Designing a nanobody against the Brenneria toxin complex protein TccZ

How does a binder grip a surface where greasy side chains sit among serines and backbone groups that need hydrogen bonds? That is the problem posed by this site on the insecticidal toxin complex protein TccZ from an unclassified Brenneria. All structures and binding outcomes here come from computation, and none from measurement.

The target, possibly one domain of the protein: MKILSTIVISLISFSSISHAAVNGLAMTTKNDKIILSLDCINAVNKIEPEPGVLDSVHFMLDKPCSEQLSAFTVKNVGSTMTIEYKEARVWSGLIVSKLSSNFSISSSSANQMILRQLLTDAEKK

The starting nanobody: EVQLVESGGGLVQPGGSLRLSCAASGFTVRSYFMAWFRQAPGKEREGVSGINPGDGKAYYADSVKGRFTISSDNAKNTVYLQMNSLRPEDTAVYYCARPRGRTPSVISDADFAYWGKGTLVTVSS

Co-folded model of the target and the binder:
């Protein structure tokens, strides 16, 4: 009868925190996670060499987001980071030094729709 | 003119080894953060490994740590990727890349400006 008590505690603890719909960029490594709120993302600028051809998206962060990202990336140098938006994968990459107030994500067919949604949502605020 | 030429790809059985070479011209590999990327069929291009200019510190994606080794030979102006214990999921076109300027904070497609044509690695039983 030990399984029932553990399951109840585990489900309550994890389900409300891990995958709640998040208004922000979720950034995860193997052992660590943060969420950057859209409220502290100053601008999201698209790079389109031709109309409708999204090449990349450049993020500019306020101090709250920049400080979170800097602390996270310093702690996690040498780890692969995954970025998600609205629970869809946006980008993954190897952290080799601190990130701060600026970074870019390249577009691909796999992430273009979610990057366009992010551009739209960031402009509304 | 900056050029990057990859070689050493081929067909190999699971558990096998390959050594990729990236011959560089138009710049000195010691002066730049050099990186390997790969692109599997139907997937976006991902960073695999990087090597710092100067101190030669190496970085690896979590999926390849302990199996792959990046190195450089400054006299030959060449970067290598030694791939051991190869798995079917390592099947991809492998690219050598250089950033436009200084070391990026992440190994991300968006931060690299110069690319080779790639070399195909197939790991198949």
């Amino acid at each position: 009868m030990k399984i029932l008590s553990t399951i109840v505690i585990s489900l309550i603890s994890f389900s409300s925190i891990s995958h709640a719909a998040v208004n922000g960029l979720a950034m995860t490594t193997k052992n660590d996670k943060i969420i950057l709120s859209l409220d502290c993302i100053n601008a999201v600028n698209k790079i389109e060499p031709e109309p409708g051809v999204l090449d990349s998206v450049h993020f500019m962060l306020d101090k709250p987001c920049s400080e979170q990202l800097s602390a996270f990336t310093v702690k996690n140098v040498g780890s692969t980071m995954t970025i998600e938006y609205k629970e869809a994968r946006v980008w993954s990459g190897l952290i080799v030094s601190k990130l701060s107030s600026n970074f870019s994500i390249s577009s691909s067919s796999a992430n273009q729709m979610i990057l366009r949604q992010l551009l739209t949502d960031a402009e509304k605020k | 003119e900056v050029q990057l030429v990859e070689s050493g790809g081929g067909l190999v059985q699971p558990g096998g080894s390959l050594r990729l070479s990236c011959a560089a011209s138009g710049f000195t590999v010691r002066s730049y953060f050099m990186a390997w990327f790969r692109q599997a069929p139907g997937k976006e291009r991902e960073g695999v490994s990087g090597i710092n200019p100067g101190d030669g510190k190496a970085y690896y994606a979590d999926s390849v740590k302990g199996r792959f080794t990046i190195s450089s030979d400054n006299a030959k102006n060449t970067v290598y990727l030694q791939m051991n214990s190869l798995r079917p999921e390592d099947t991809a076109v492998y690219y050598c890349a250089r950033p436009r300027g200084r070391t990026p904070s992440v190994i991300s497609d968006a931060d690299f400006a110069y690319w080779g044509k790639g070399t195909l690695v197939t790991v198949s039983s």

Numbering is sequential along each chain, with no antibody scheme. Every substitution is in the binder, and each trial builds on the best design so far.

1. Ser108Lys replaces a CDR3 serine that rests against and hydrogen-bonds to target Trp91. Which ranks higher in predicted binding, the variant or the starting design? The starting design, by far. The variant has no reliable pose, so its contacts are unknown. A long, positively charged side chain probably fits poorly beside this tryptophan.

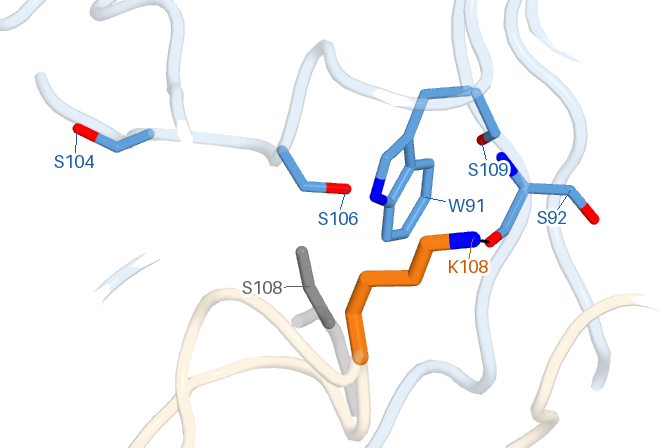
Ser108Lys near target Trp91 and Ser106, with the old side chain gray, the new one orange and target residues blue. Only one of the repeated predictions is pictured each time, with dashes for its possible hydrogen bonds; the text follows the consensus of the predictions, so the two can differ.

2. Pro104Arg, Ser105Asn and Val106Thr alter CDR3. The proline grazes target Val96 and Ser97, the serine hydrogen-bonds along target Val96 to Lys98, and the valine packs against target Trp91, Ile95 and Leu99. Is predicted binding stronger or weaker? Weaker. Arg104 and Asn105 keep the old contacts, while Thr106 trades target Ile95 for Leu94 and the pose shifts. Burying a hydroxyl among greasy residues may be costly, though no substitution is isolated.

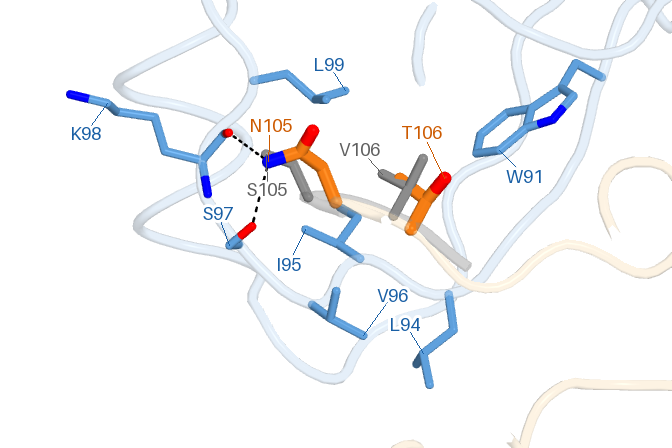
Ser105Asn and Val106Thr beside target Trp91 and Leu94 to Leu99.

3. Tyr59His changes a CDR2 residue lying on target Leu94 and Val96. With it come Ser108His, at the contact with target Trp91, and Ala110Leu, against target Ser104 to Ser106. Does the variant retain less predicted affinity? Yes, much less, and no dependable pose emerges. Two larger side chains may crowd CDR3, but any of the three could be responsible.

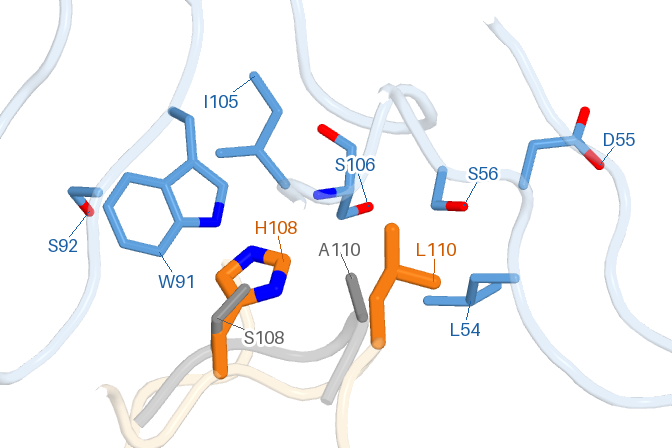
Ser108His and Ala110Leu near target Leu54, Trp91, Ile105 and Ser106.

4. Phe33Ser, in CDR1, removes a ring touching target Val96. Val106Ile enlarges the residue against target Trp91, Ile95 and Leu99, and Ile107Trp replaces one that covers target Leu94 and Val96 and pairs backbones with Leu94. Would these tighten or loosen the modelled grip? Loosen it greatly, leaving the pose uncertain. Lost packing and excess bulk are both plausible causes.

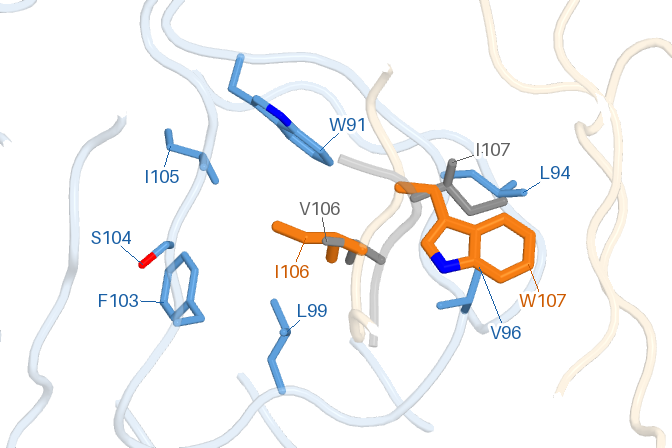
Val106Ile and Ile107Trp among target Trp91, Leu94, Val96 and Leu99.

5. Ser105His replaces the serine that hydrogen-bonds along target Val96 to Lys98 and touches Leu99. How does the variant fare in prediction? Better, and it becomes the best design so far. Histidine keeps the same contacts, perhaps because they rely largely on backbone. The pose shifts: binder Asp62 gains a salt bridge to target Lys30, while binder Glu44 loses one to target Arg89, and hydrogen bonds to target Gly78 and Thr80 disappear. These exchanges do not clearly explain the gain.

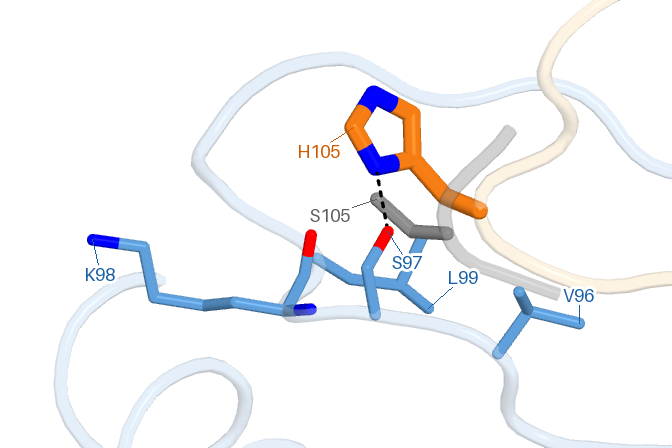
Ser105His alongside target Val96, Ser97, Lys98 and Leu99.

6. Phe33Ser removes the ring now on target Leu94 and Val96, Arg100Thr shortens a CDR3 residue touching target Leu54, and His105Gln alters the partner of target Val96 to Leu99. Good idea or bad idea? Bad: predicted binding drops steeply, with no trustworthy pose. Phe33Ser recurs from trial 4, which suggests the ring matters without proving it.

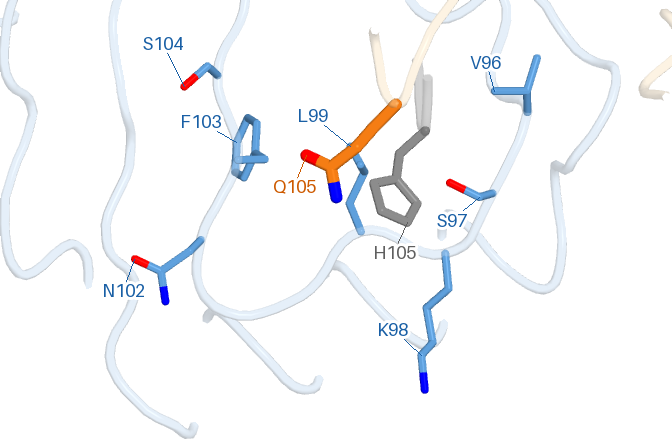
His105Gln near target Val96 to Leu99.

7. Tyr59Ser removes a ring from target Gly78 and Leu94, and Pro104Ser changes a light contact with target Val96 and Ser97. Ser108Ala deletes a hydroxyl from a residue that touches target Trp91 and now hydrogen-bonds to target Ser106. Which is predicted to bind more strongly, the variant or the best design so far? The latter, by a wide margin. The variant cannot be placed reliably, possibly because it gives up packing and hydrogen bonding together.

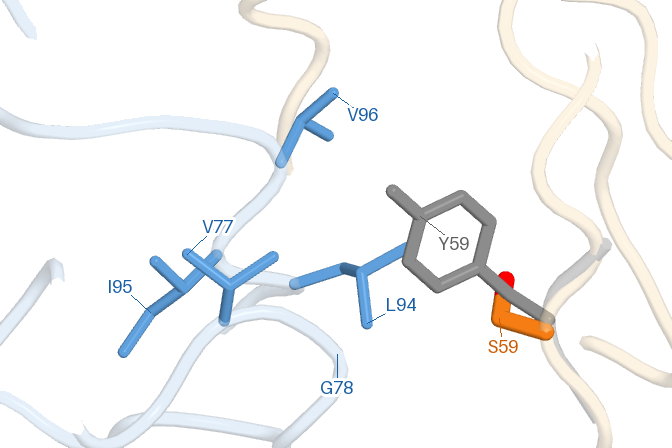
Tyr59Ser near target Gly78, Leu94 and Val96, with the variant laid onto the earlier design's pose.

8. Phe33Trp enlarges the ring on target Leu94 and Val96, while Ile107Ser shrinks the residue that packs and pairs backbones with target Leu94. Stronger or weaker in prediction? Much weaker, with no settled pose. Serine could still offer its backbone, so lost hydrophobic cover is a likelier cause, as is an oversized Trp33.

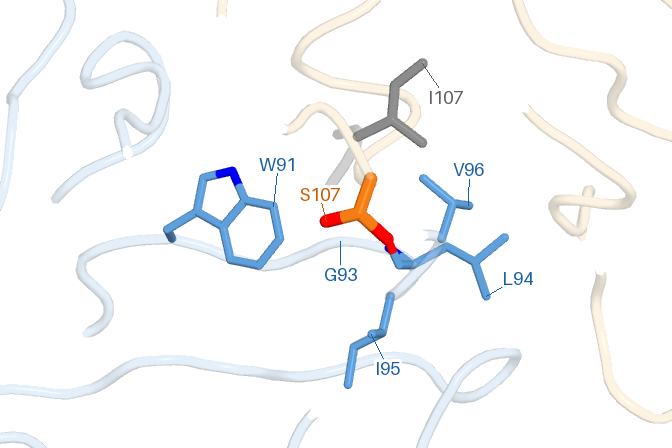
Ile107Ser beside target Trp91, Leu94 and Val96.

9. His105Ser restores serine alongside target Val96 to Leu99. Ser108Asp puts an acid against target Trp91 and Ser106, and Asp109Glu lengthens a CDR3 residue with no steady contact. Does the variant retain less predicted affinity? No, it holds more, and all three substitutions carry forward. Ser105 keeps the histidine's contacts. Asp108 hydrogen-bonds to target Trp91 and to both side chain and backbone of target Ser106, while Glu109 reaches target Leu54. A short carboxylate seems well matched to these donors, though the credit belongs to the group.

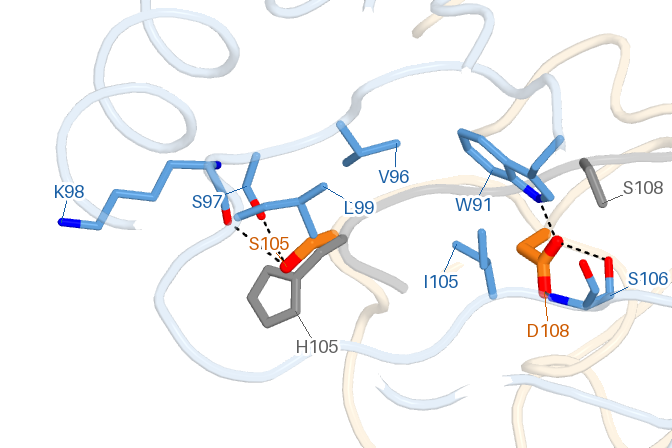
His105Ser and Ser108Asp with target Trp91, Val96 to Leu99, Ile105 and Ser106.

10. Tyr59Ile replaces the ring now on target Val77 and Val96, Ser105Asn alters the partner of target Val96 to Leu99, and Asp108Glu lengthens the acid bonded to target Trp91 and Ser106. Would the modelled grip tighten or loosen? It loosens sharply. Asn105 preserves its contacts, but Ile59 loses target Val77, and Glu108 loses the side-chain hydrogen bond to target Ser106. The longer acid may overshoot, although that is not tested alone.

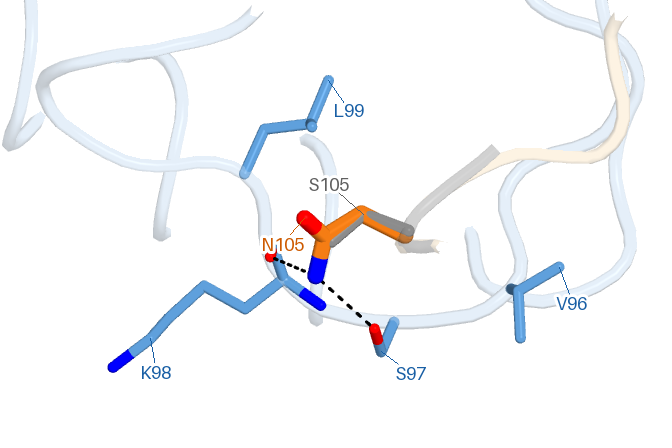
Ser105Asn alongside target Val96 to Leu99.

11. Phe33Ile, Tyr59Thr and Ile107Phe change residues that all touch target Val96, with the tyrosine also on target Val77 and the isoleucine on target Leu94. How does this variant fare in prediction? Far worse, and its pose is unresolved. Isoleucine and phenylalanine are both greasy, so shape may matter here, but the tyrosine's loss clouds that reading.

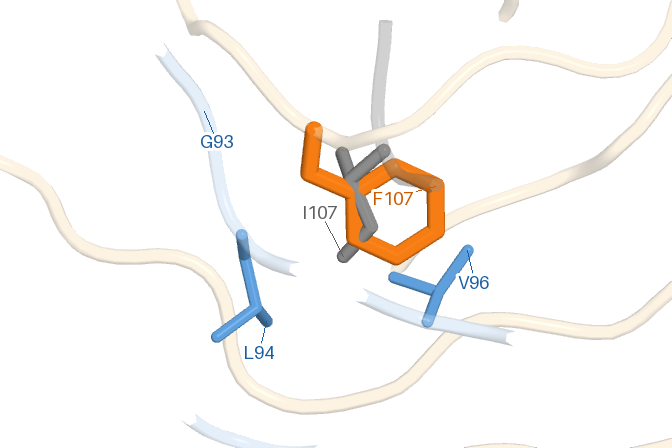
Ile107Phe beside target Gly93, Leu94 and Val96.

12. Val106Tyr puts a large ring where valine sits against target Trp91 and Leu99. Good or bad for predicted binding? Bad, with a steep drop. Tyrosine keeps both partners, reaches target Ile105 and hydrogen-bonds to the backbone of target Ser104. Those additions do not explain the loss; the ring may strain a space suited to valine.

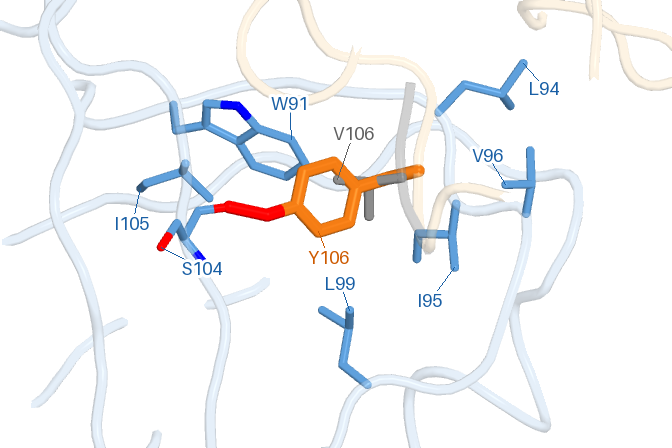
Val106Tyr among target Trp91, Leu99, Ser104 and Ile105.

13. Pro104Val replaces the proline grazing target Val96 and Ser97, and Ala110Val enlarges the alanine on target Ser106. Which ranks higher in predicted binding, the variant or the best design so far? The variant, so both valines stay. Val104 makes a backbone hydrogen bond to target Ser97, Val110 adds packing on target Ile105, and binder Glu44 gains a hydrogen bond to target Ser108. Removing proline frees a backbone NH and valine fills more space than alanine, so either could help.

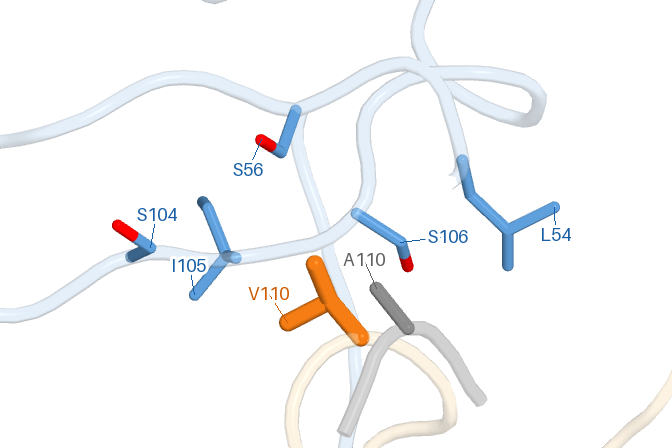
Ala110Val against target Ser104, Ile105 and Ser106.

14. Tyr59Phe removes the hydroxyl from a ring now covering target Val77, Gly78, Leu94 and Val96. Asp108Asn neutralizes the acid bonded to target Trp91 and Ser106. Is predicted binding stronger or weaker? Weaker. Phe59 keeps its contacts. Asn108 gains a hydrogen bond to the backbone of target Ser104 but loses the one to the target Ser106 side chain. This hints that the carboxylate matters, without clearing Tyr59Phe.

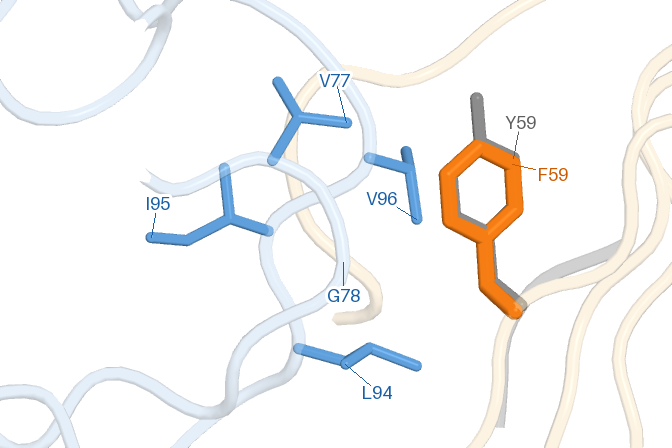
Tyr59Phe over target Val77, Gly78, Leu94 and Val96.

15. Tyr59Leu exchanges that same ring, on target Val77, Gly78, Leu94 and Val96, for a branched chain. Does the variant retain less predicted affinity? No, about the same, and tyrosine stays. Leu59 touches only target Val96, and hydrogen bonds from binder Lys65 to target Gly78 and from binder Ser105 to target Ser97 are lost. The ring's wider reach therefore appears dispensable.

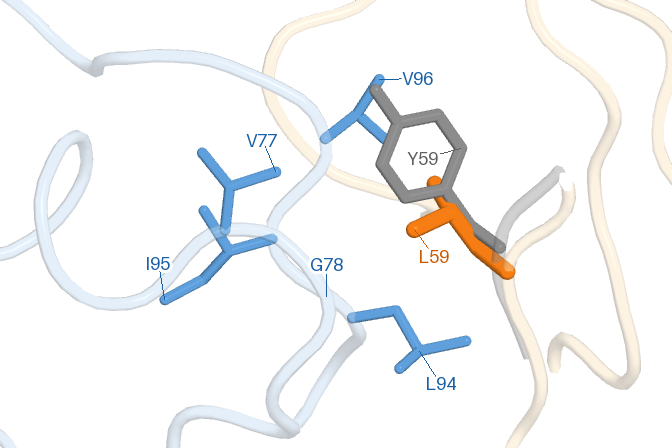
Tyr59Leu near target Val77, Gly78, Leu94 and Val96.

The best design overall comes from trial 13 and carries Pro104Val, Ser108Asp, Asp109Glu and Ala110Val. It is predicted to bind far better than the start, with a confidently modelled interface.

Its sequence: EVQLVESGGGLVQPGGSLRLSCAASGFTVRSYFMAWFRQAPGKEREGVSGINPGDGKAYYADSVKGRFTISSDNAKNTVYLQMNSLRPEDTAVYYCARPRGRTVSVIDEVDFAYWGKGTLVTVSS

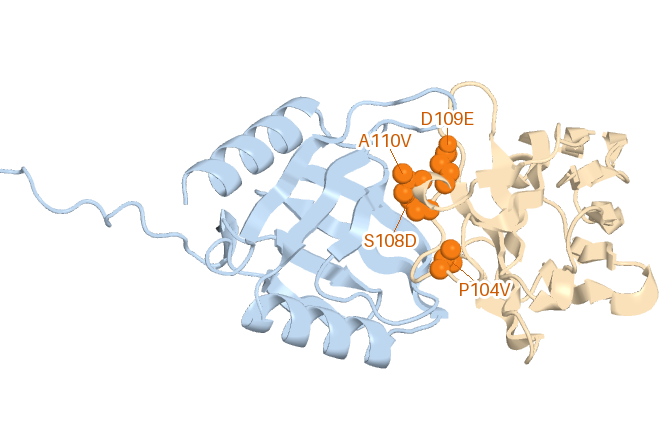
The whole final complex, with the target pale blue, the binder pale orange and side chains that differ from the start as orange spheres.

The predictions favor a CDR3 that pairs its backbone with target Leu94, Val96 and Ser97 through binder positions 105 and 107. Serine or histidine serves at binder 105. Binder Val106 supplies compact packing against target Trp91 and Leu99, while binder Ile107 and Phe33 cover the patch around target Val96. Every change at 107 or 33 loses, though always in company. Tyrosine and leucine serve about equally at binder 59.

Beside target Trp91 and Ser106, the predictions favor a short acid, aspartate, at binder 108. Glutamate at binder 109 and valines at 104 and 110 complete the interface, with support only from grouped substitutions. The clearest things to avoid are lysine at binder 108 and tyrosine at binder 106, each predicted to be very costly alone.